The target, a DUF3791 domain-containing protein from an uncultured Duncaniella species, poses a mixed chemical problem: its helices expose aliphatic and aromatic side chains among glutamates, beside a loop with both charged and hydrophobic residues. A binder has to cover the nonpolar surface while leaving the charges paired or in water.

Target sequence: MKEEIDPHTGEKWIELSKEEIKMGFLALCVEALAEIEGCDYTDMFNRMEAADITEGYILKHYEPIHTQSWENVIKELKELLAKRESK

Starting design, a helical minibinder of 69 residues: SKSFRERQLDYVKQSRKAVKKAEKIMEEKGIETVVELLRYLKKNVPDEEYKTIERYILVRDRILRKMNQ

The two are predicted to dock like this:
């Protein structure tokens, strides 16, 4: 059943776990904020973790967050990081 | 065994590595679509490396397609 061709990629459909998708989403968020802030992405991961954004926001609230537009999510994450780091 | 944090960071690092390689190839070869990229990689990198890169690219592509709709 999962051996059919993915019509978007033209390749065999690959089953991806929810856990792997969540990790990929986390990676996308870190990369995007690192690019916006102009910093190394390992430094951005550390900043986001210290602000409790990785587990405490992105992963905890994955279900409602990933249904929003990418642009809105990044805007919210940037604002949250700025808010939590200003304390 | 690695902590949950270390597994998250490792995933981010590996995903970034795969994406950067893909972006470099797309720029150098004038490739504009995921389909063209995967076809190129399948022909030009060893199978184990291709399958690893493919997986990160597909995860990223599925997320972004869903969120940009």
């Amino acid at each position: 059943m999962k051996e059919e061709i993915d019509p978007h990629t033209g390749e065999k459909w690959i089953e991806l776990s929810k856990e792997e998708i969540k990790m990929g989403f986390l990676a996308l968020c870190v990369e995007a904020l690192a690019e916006i802030e102009g910093c190394d992405y390992t430094d951005m991961f550390n900043r986001m973790e210290a602000a409790d954004i990785t587990e405490g926001y992105i992963l905890k609230h994955y279900e409602p967050i990933h249904t929003q537009s990418w642009e809105n999510v990044i805007k919210e994450l940037k604002e949250l990081l700025a808010k939590r780091e200003s304390k | 065994s690695k902590s949950f944090r270390e597994r998250q960071l490792d995933y981010v690092k590996q995903s970034r590595k795969a994406v950067k390689k893909a972006e470099k190839i797309m720029e150098e070869k004038g490739i504009e679509t995921v389909v063209e990229l995967l076809r190129y990689l399948k022909k030009n990198v060893p199978d184990e490396e291709y399958k690893t890169i493919e997986r990160y690219i597909l995860v990223r592509d599925r997320i972004l397609r869903k969120m940009n709709q």

All structures here are computer models, and all effects on binding are predicted from them, not measured. Each design edits the running best, initially the starting binder.

## Design 1

The edit is V to L at position 12, in binder helix 1, where valine touches target A27 and V30. It is predicted to be advantageous and enters the running best. Leucine keeps both contacts and reaches target E31 and Y41, probably filling the space more completely.

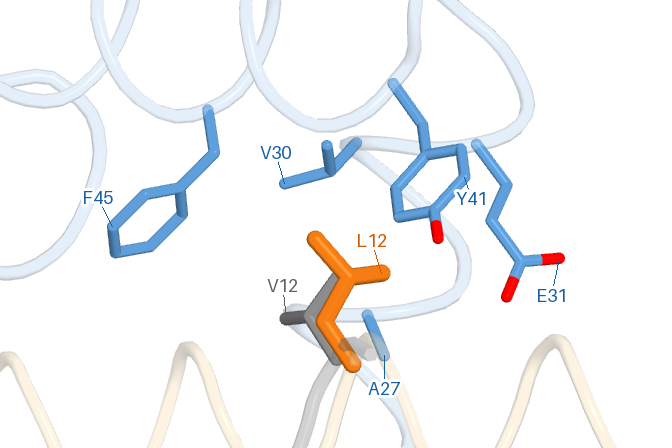
V to L at position 12 beside target A27, V30, E31, Y41 and F45, with the old side chain gray, the new one orange and target residues blue. Each close-up shows one of several predicted models, with close polar atoms joined by dashes; the description keeps to bonds found in a majority of the models.

## Design 2

Helix 1 takes L to I at position 9, against target F45, and Y to F at position 11, over target M23, G24 and A27. The design ranks far lower. Isoleucine still meets F45, but phenylalanine loses A27. The tyrosine hydroxyl may matter, or the branched isoleucine may suit the helix poorly.

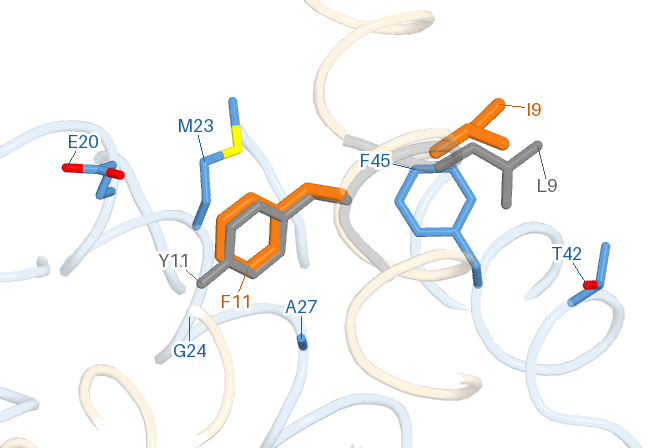
L to I at position 9 and Y to F at position 11, with target M23, G24, A27 and F45.

## Design 3

V to E at position 35 replaces a helix 2 residue resting on target T9. The predicted effect is strongly negative. The model cannot place this binder reliably, so a penalty for partly burying a charge is only a guess.

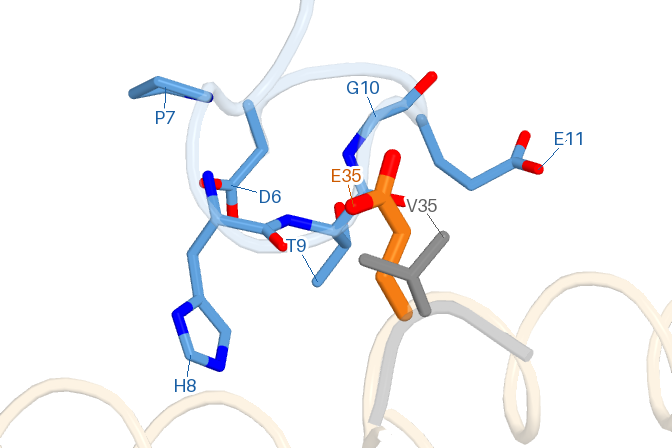
V to E at position 35, overlaid on the earlier pose, near target D6 through E11.

## Design 4

K to S at position 13, which grazes target Y41 and T42, accompanies I to V at position 63, in helix 3 against target I21, G24, F25 and L28. The calculation disfavors the pair. Valine retains only F25 and L28, suggesting an underfilled hydrophobic patch, though the serine may contribute.

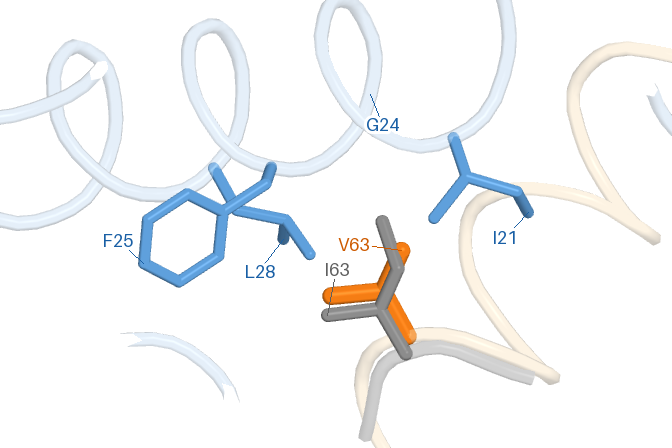
I to V at position 63, with target I21, G24, F25 and L28.

## Design 5

The edits are L to A at position 38, marginally touching target T9, and M to D at position 67, nestled among target F25, H66, W70 and V73. This design is predicted to bind more weakly. Alanine still skims T9, while aspartate holds none of methionine's contacts. A short, charged side chain probably suits that largely aromatic patch poorly, although neither edit is tested alone.

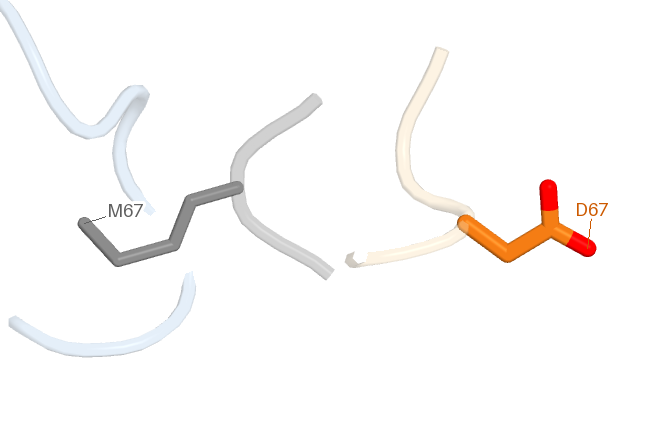
M to D at position 67, with the old binder overlaid on the new pose.

## Design 6

This design makes R to K at positions 5 and 39. Binder R5 lies on target F45, hydrogen-bonds to N46 and forms a salt bridge with E49; binder R39 pairs with target E11. The edits are predicted to be tolerated but are not kept. Those polar links vanish, while binder K5 still lies against target F45 and E49. A new salt bridge from binder R16 to target E31 may compensate.

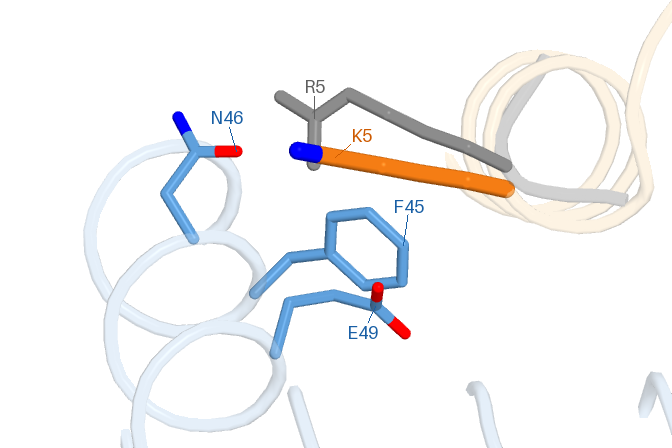
R to K at position 5, with target F45, N46 and E49.

## Design 7

R to V at position 5 removes the same arginine, and D to Y at position 61 replaces a residue just brushing target H8. The ranking is essentially unchanged, and the running best stays. Valine touches target F45 and E49, and tyrosine reaches target E11. The polar bonds of binder R5 again look dispensable.

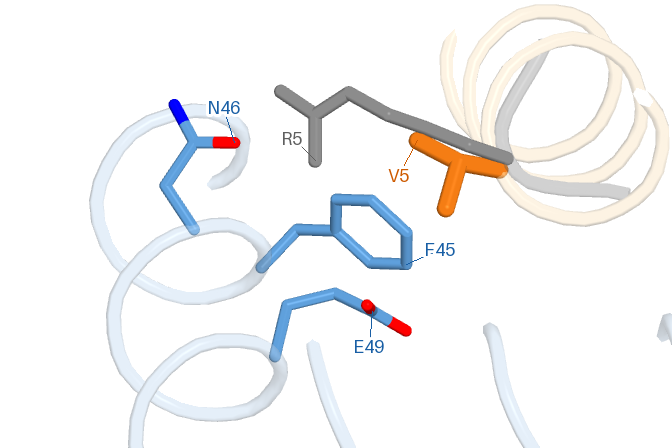
R to V at position 5, with target F45, N46 and E49.

## Design 8

R to Y at position 16, against target E31 and Y41, comes with R to I at position 55, where arginine touches target L16, bonds to the E15 backbone and pairs with E20. The combination is predicted to be severely damaging. No dependable pose emerges, but losing two positive charges beside glutamates is a plausible cause.

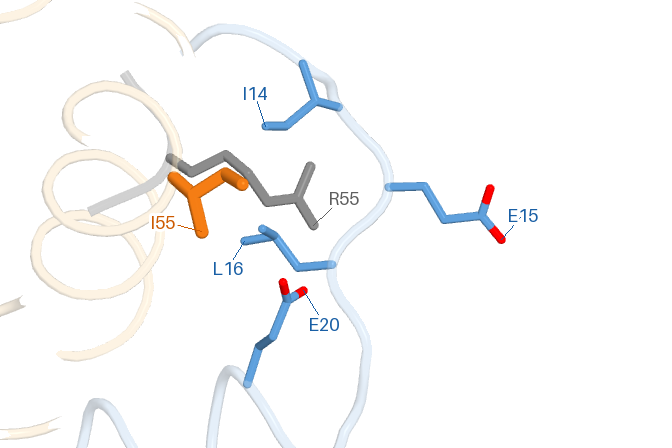
R to I at position 55, with target I14, E15, L16 and E20.

## Design 9

The sole edit, D to L at position 61, lies at the fringe of target H8. Its predicted effect is neutral, and it is not retained. Leucine finds no lasting partner, consistent with a peripheral position.

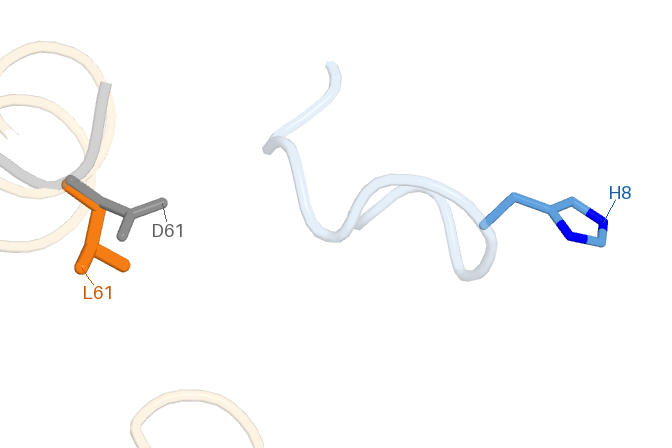
D to L at position 61, with target H8.

## Design 10

L to V at position 9 and L to T at position 58 shorten residues touching target F45 and I14, respectively. The design ranks about level with the running best, which stays. Both contacts survive, so a full leucine seems unnecessary at either position.

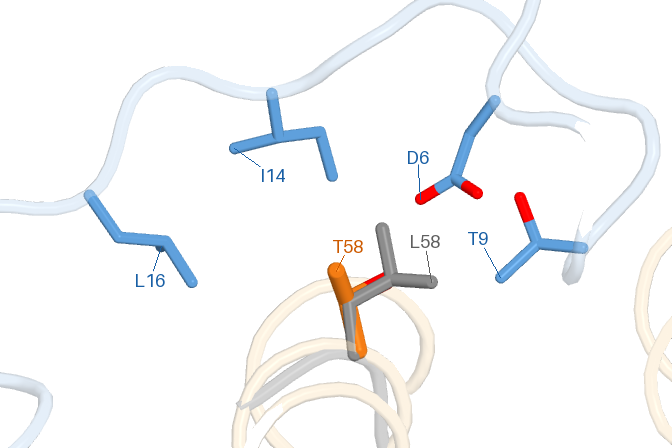
L to T at position 58, with target D6, T9, I14 and L16.

## Design 11

Q to A at position 8 is paired with E to Y at position 54. The glutamine touches target M23, L26 and F45 and bonds to the M23 backbone; the glutamate lies on target I14. The calculation favors this design, making it the running best. Alanine keeps only F45, while tyrosine spreads over target T9, E11 and I14. Either edit could help by placing a less polar group against hydrophobic surface.

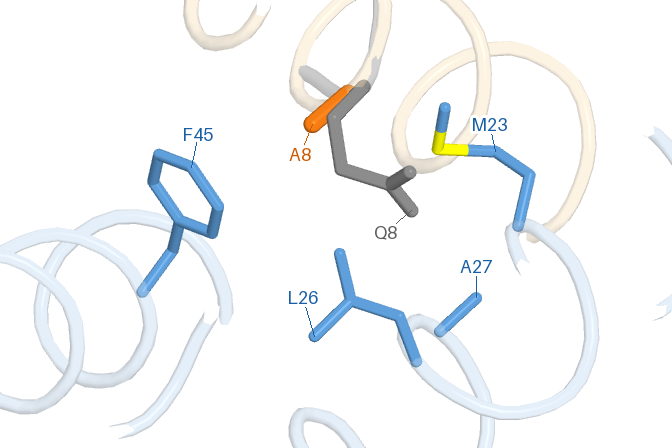
Q to A at position 8, with target M23, L26, A27 and F45.

## Design 12

Helix 3 takes R to Q at position 55, salt-bridged to target E20, and R to L at position 62, which pairs with target D6, bonds to the I14 backbone and covers W13 and L16. The predicted effect is negative. Glutamine hydrogen-bonds to E20, leucine hardly reaches the target, and binder K66 loses target H66. Reduced attraction to the acidic surface may be responsible.

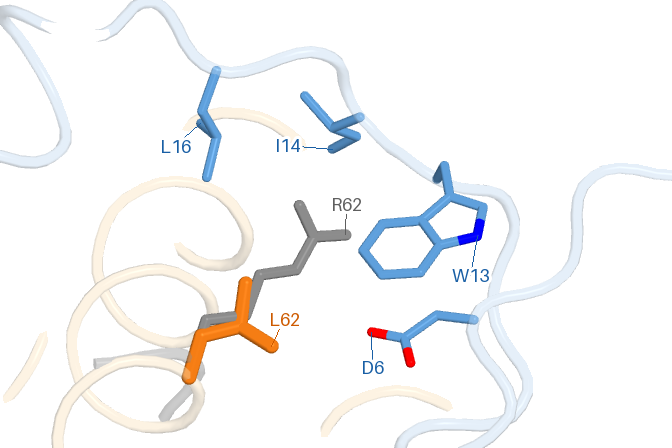
R to L at position 62, with target D6, W13, I14 and L16.

## Design 13

F to S at position 4 removes a ring touching target L26, T54, E55 and L59, and R to V at position 5 removes bonds to target N46 and E49. The pair is predicted to be tolerated, without being adopted. Serine hydrogen-bonds to E55 and valine meets target F45 and E49, perhaps offsetting the lost packing.

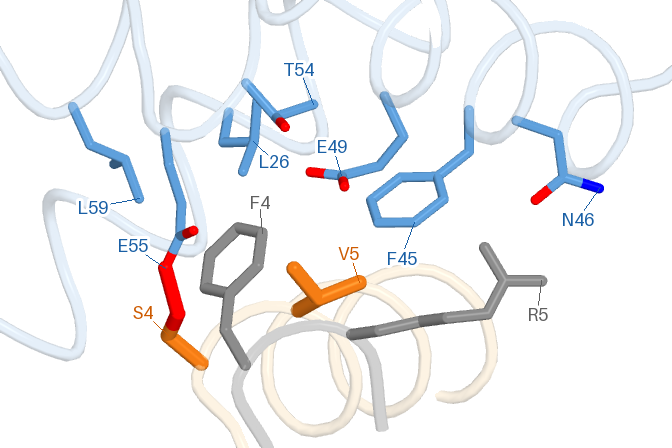
F to S at position 4 and R to V at position 5, with target L26, F45, E49, E55 and L59.

## Design 14

K to I at position 13, at the edge of target Y41, joins R to V at position 62, which engages target D6, W13, I14 and L16. Predicted binding hardly changes, and neither edit is kept. Isoleucine has no stable contact, valine only skims target L16 and I21, and binder K66 again loses target H66. Binder R62 thus seems replaceable, which shifts suspicion in design 12 toward position 55.

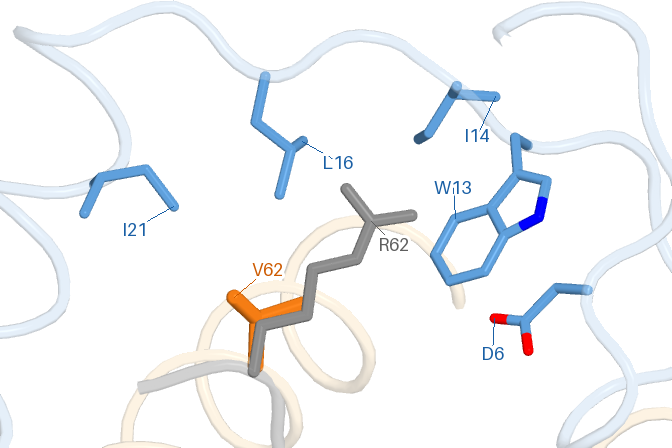
R to V at position 62, with target D6, W13, I14, L16 and I21.

## Design 15

The edits are K to R at position 42, paired with target E11, and K to L at position 66, hydrogen-bonded to target H66. This design ranks lower. Arginine preserves the salt bridge, while leucine has no steady partner. Design 14 loses the H66 contact without penalty, so that loss alone does not explain the result.

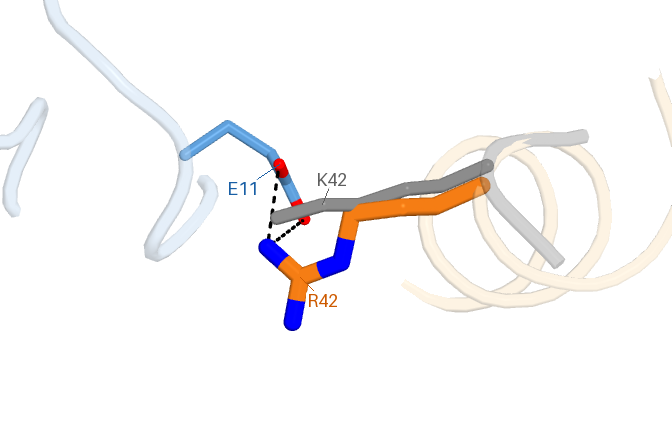
K to R at position 42, with target E11.

## Design 16

R to H at position 60 and L to M at position 64 alter two residues on target L28; the arginine also pairs with target E31, and the leucine touches target W70. The calculation is indifferent, so the running best stands. The salt bridge goes but the packing persists, suggesting that packing matters more here.

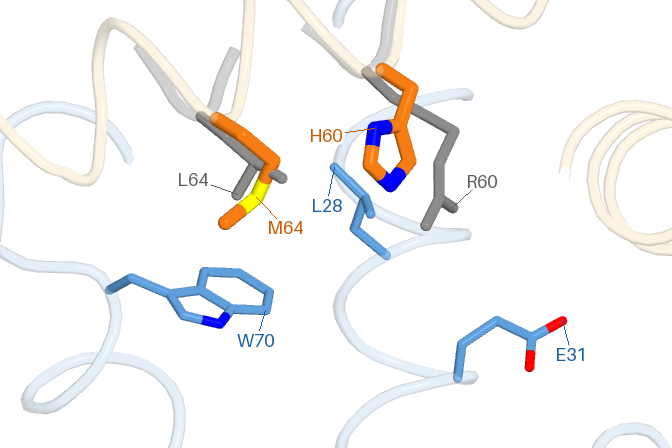
R to H at position 60 and L to M at position 64, with target L28, E31 and W70.

## Design 17

V to W at position 59, against target L16 and E20, is combined with L to M at position 64, against target L28 and W70. The design is predicted to bind much more weakly. Tryptophan meets target L16 and I21, methionine loses L28, and binder L38 and Y54 lose loop contacts. Since design 16 tolerates the methionine, crowding by tryptophan is the likelier cause.

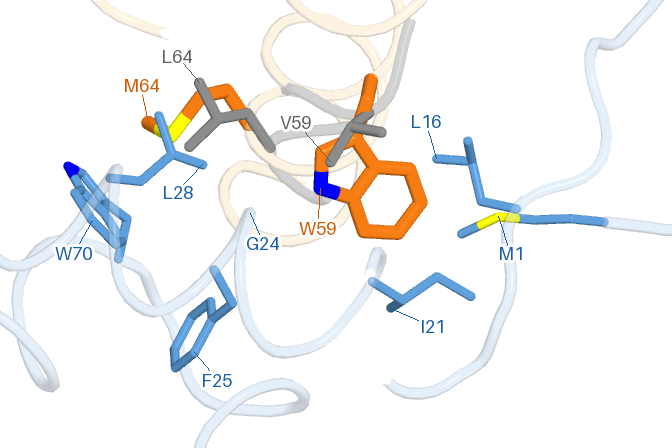
V to W at position 59 and L to M at position 64, with target L16, I21, L28 and W70.

## Design 18

K to E at position 17, which has no steady target partner, accompanies D to Y at position 61, barely in reach of target H8. The design ranks higher and becomes the running best. Neither new residue holds a contact, so there is no direct explanation. Elsewhere, binder L38 moves onto target W13, and binder K42 trades target E11 for the K12 backbone, hinting at a rearrangement along the loop.

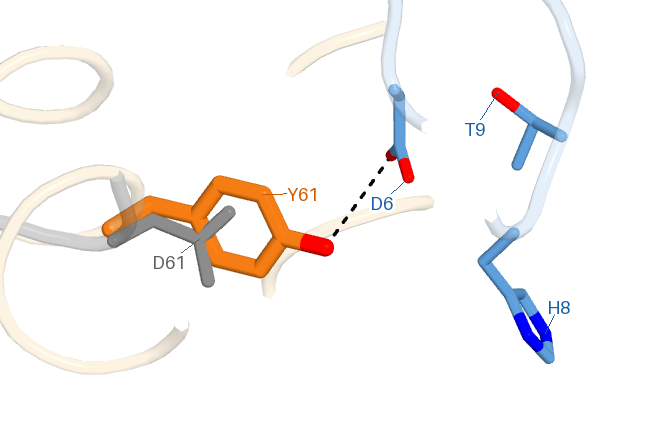
D to Y at position 61, with target D6, H8 and T9.

## What the target wants

Design 18 is the overall best and ranks far higher than the start. It carries A8, L12, E17, Y54 and Y61.

Final sequence: SKSFRERALDYLKQSREAVKKAEKIMEEKGIETVVELLRYLKKNVPDEEYKTIYRYILVRYRILRKMNQ

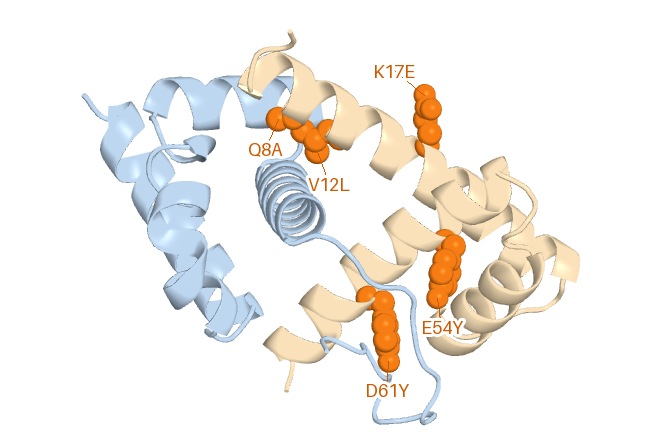
The final complex, with the target pale blue, the binder pale orange and side chains that differ from the start as orange spheres.

The predictions favor well-fitted hydrophobic side chains on binder helices 1 and 3. Leucine at position 12, against target A27, V30 and Y41, is the only gain isolated by a single edit. Paired edits support keeping binder Y11 over target M23, G24 and A27, binder I63 and M67 around target F25, and a compact residue such as valine at position 59. Binder A8 and Y54 are favored together, as are E17 and Y61 for unclear reasons.

Among the binder's charges, R55 opposite target E20 appears most worth preserving, with less direct support for R16 and K66. Positions 4, 5, 58, 60, 62 and 64 each accept at least one substitution. The calculation disfavors glutamate at position 35, and it also disfavors the designs that shorten position 63, put aspartate at 67, put tryptophan at 59, or combine isoleucine at 9 with phenylalanine at 11.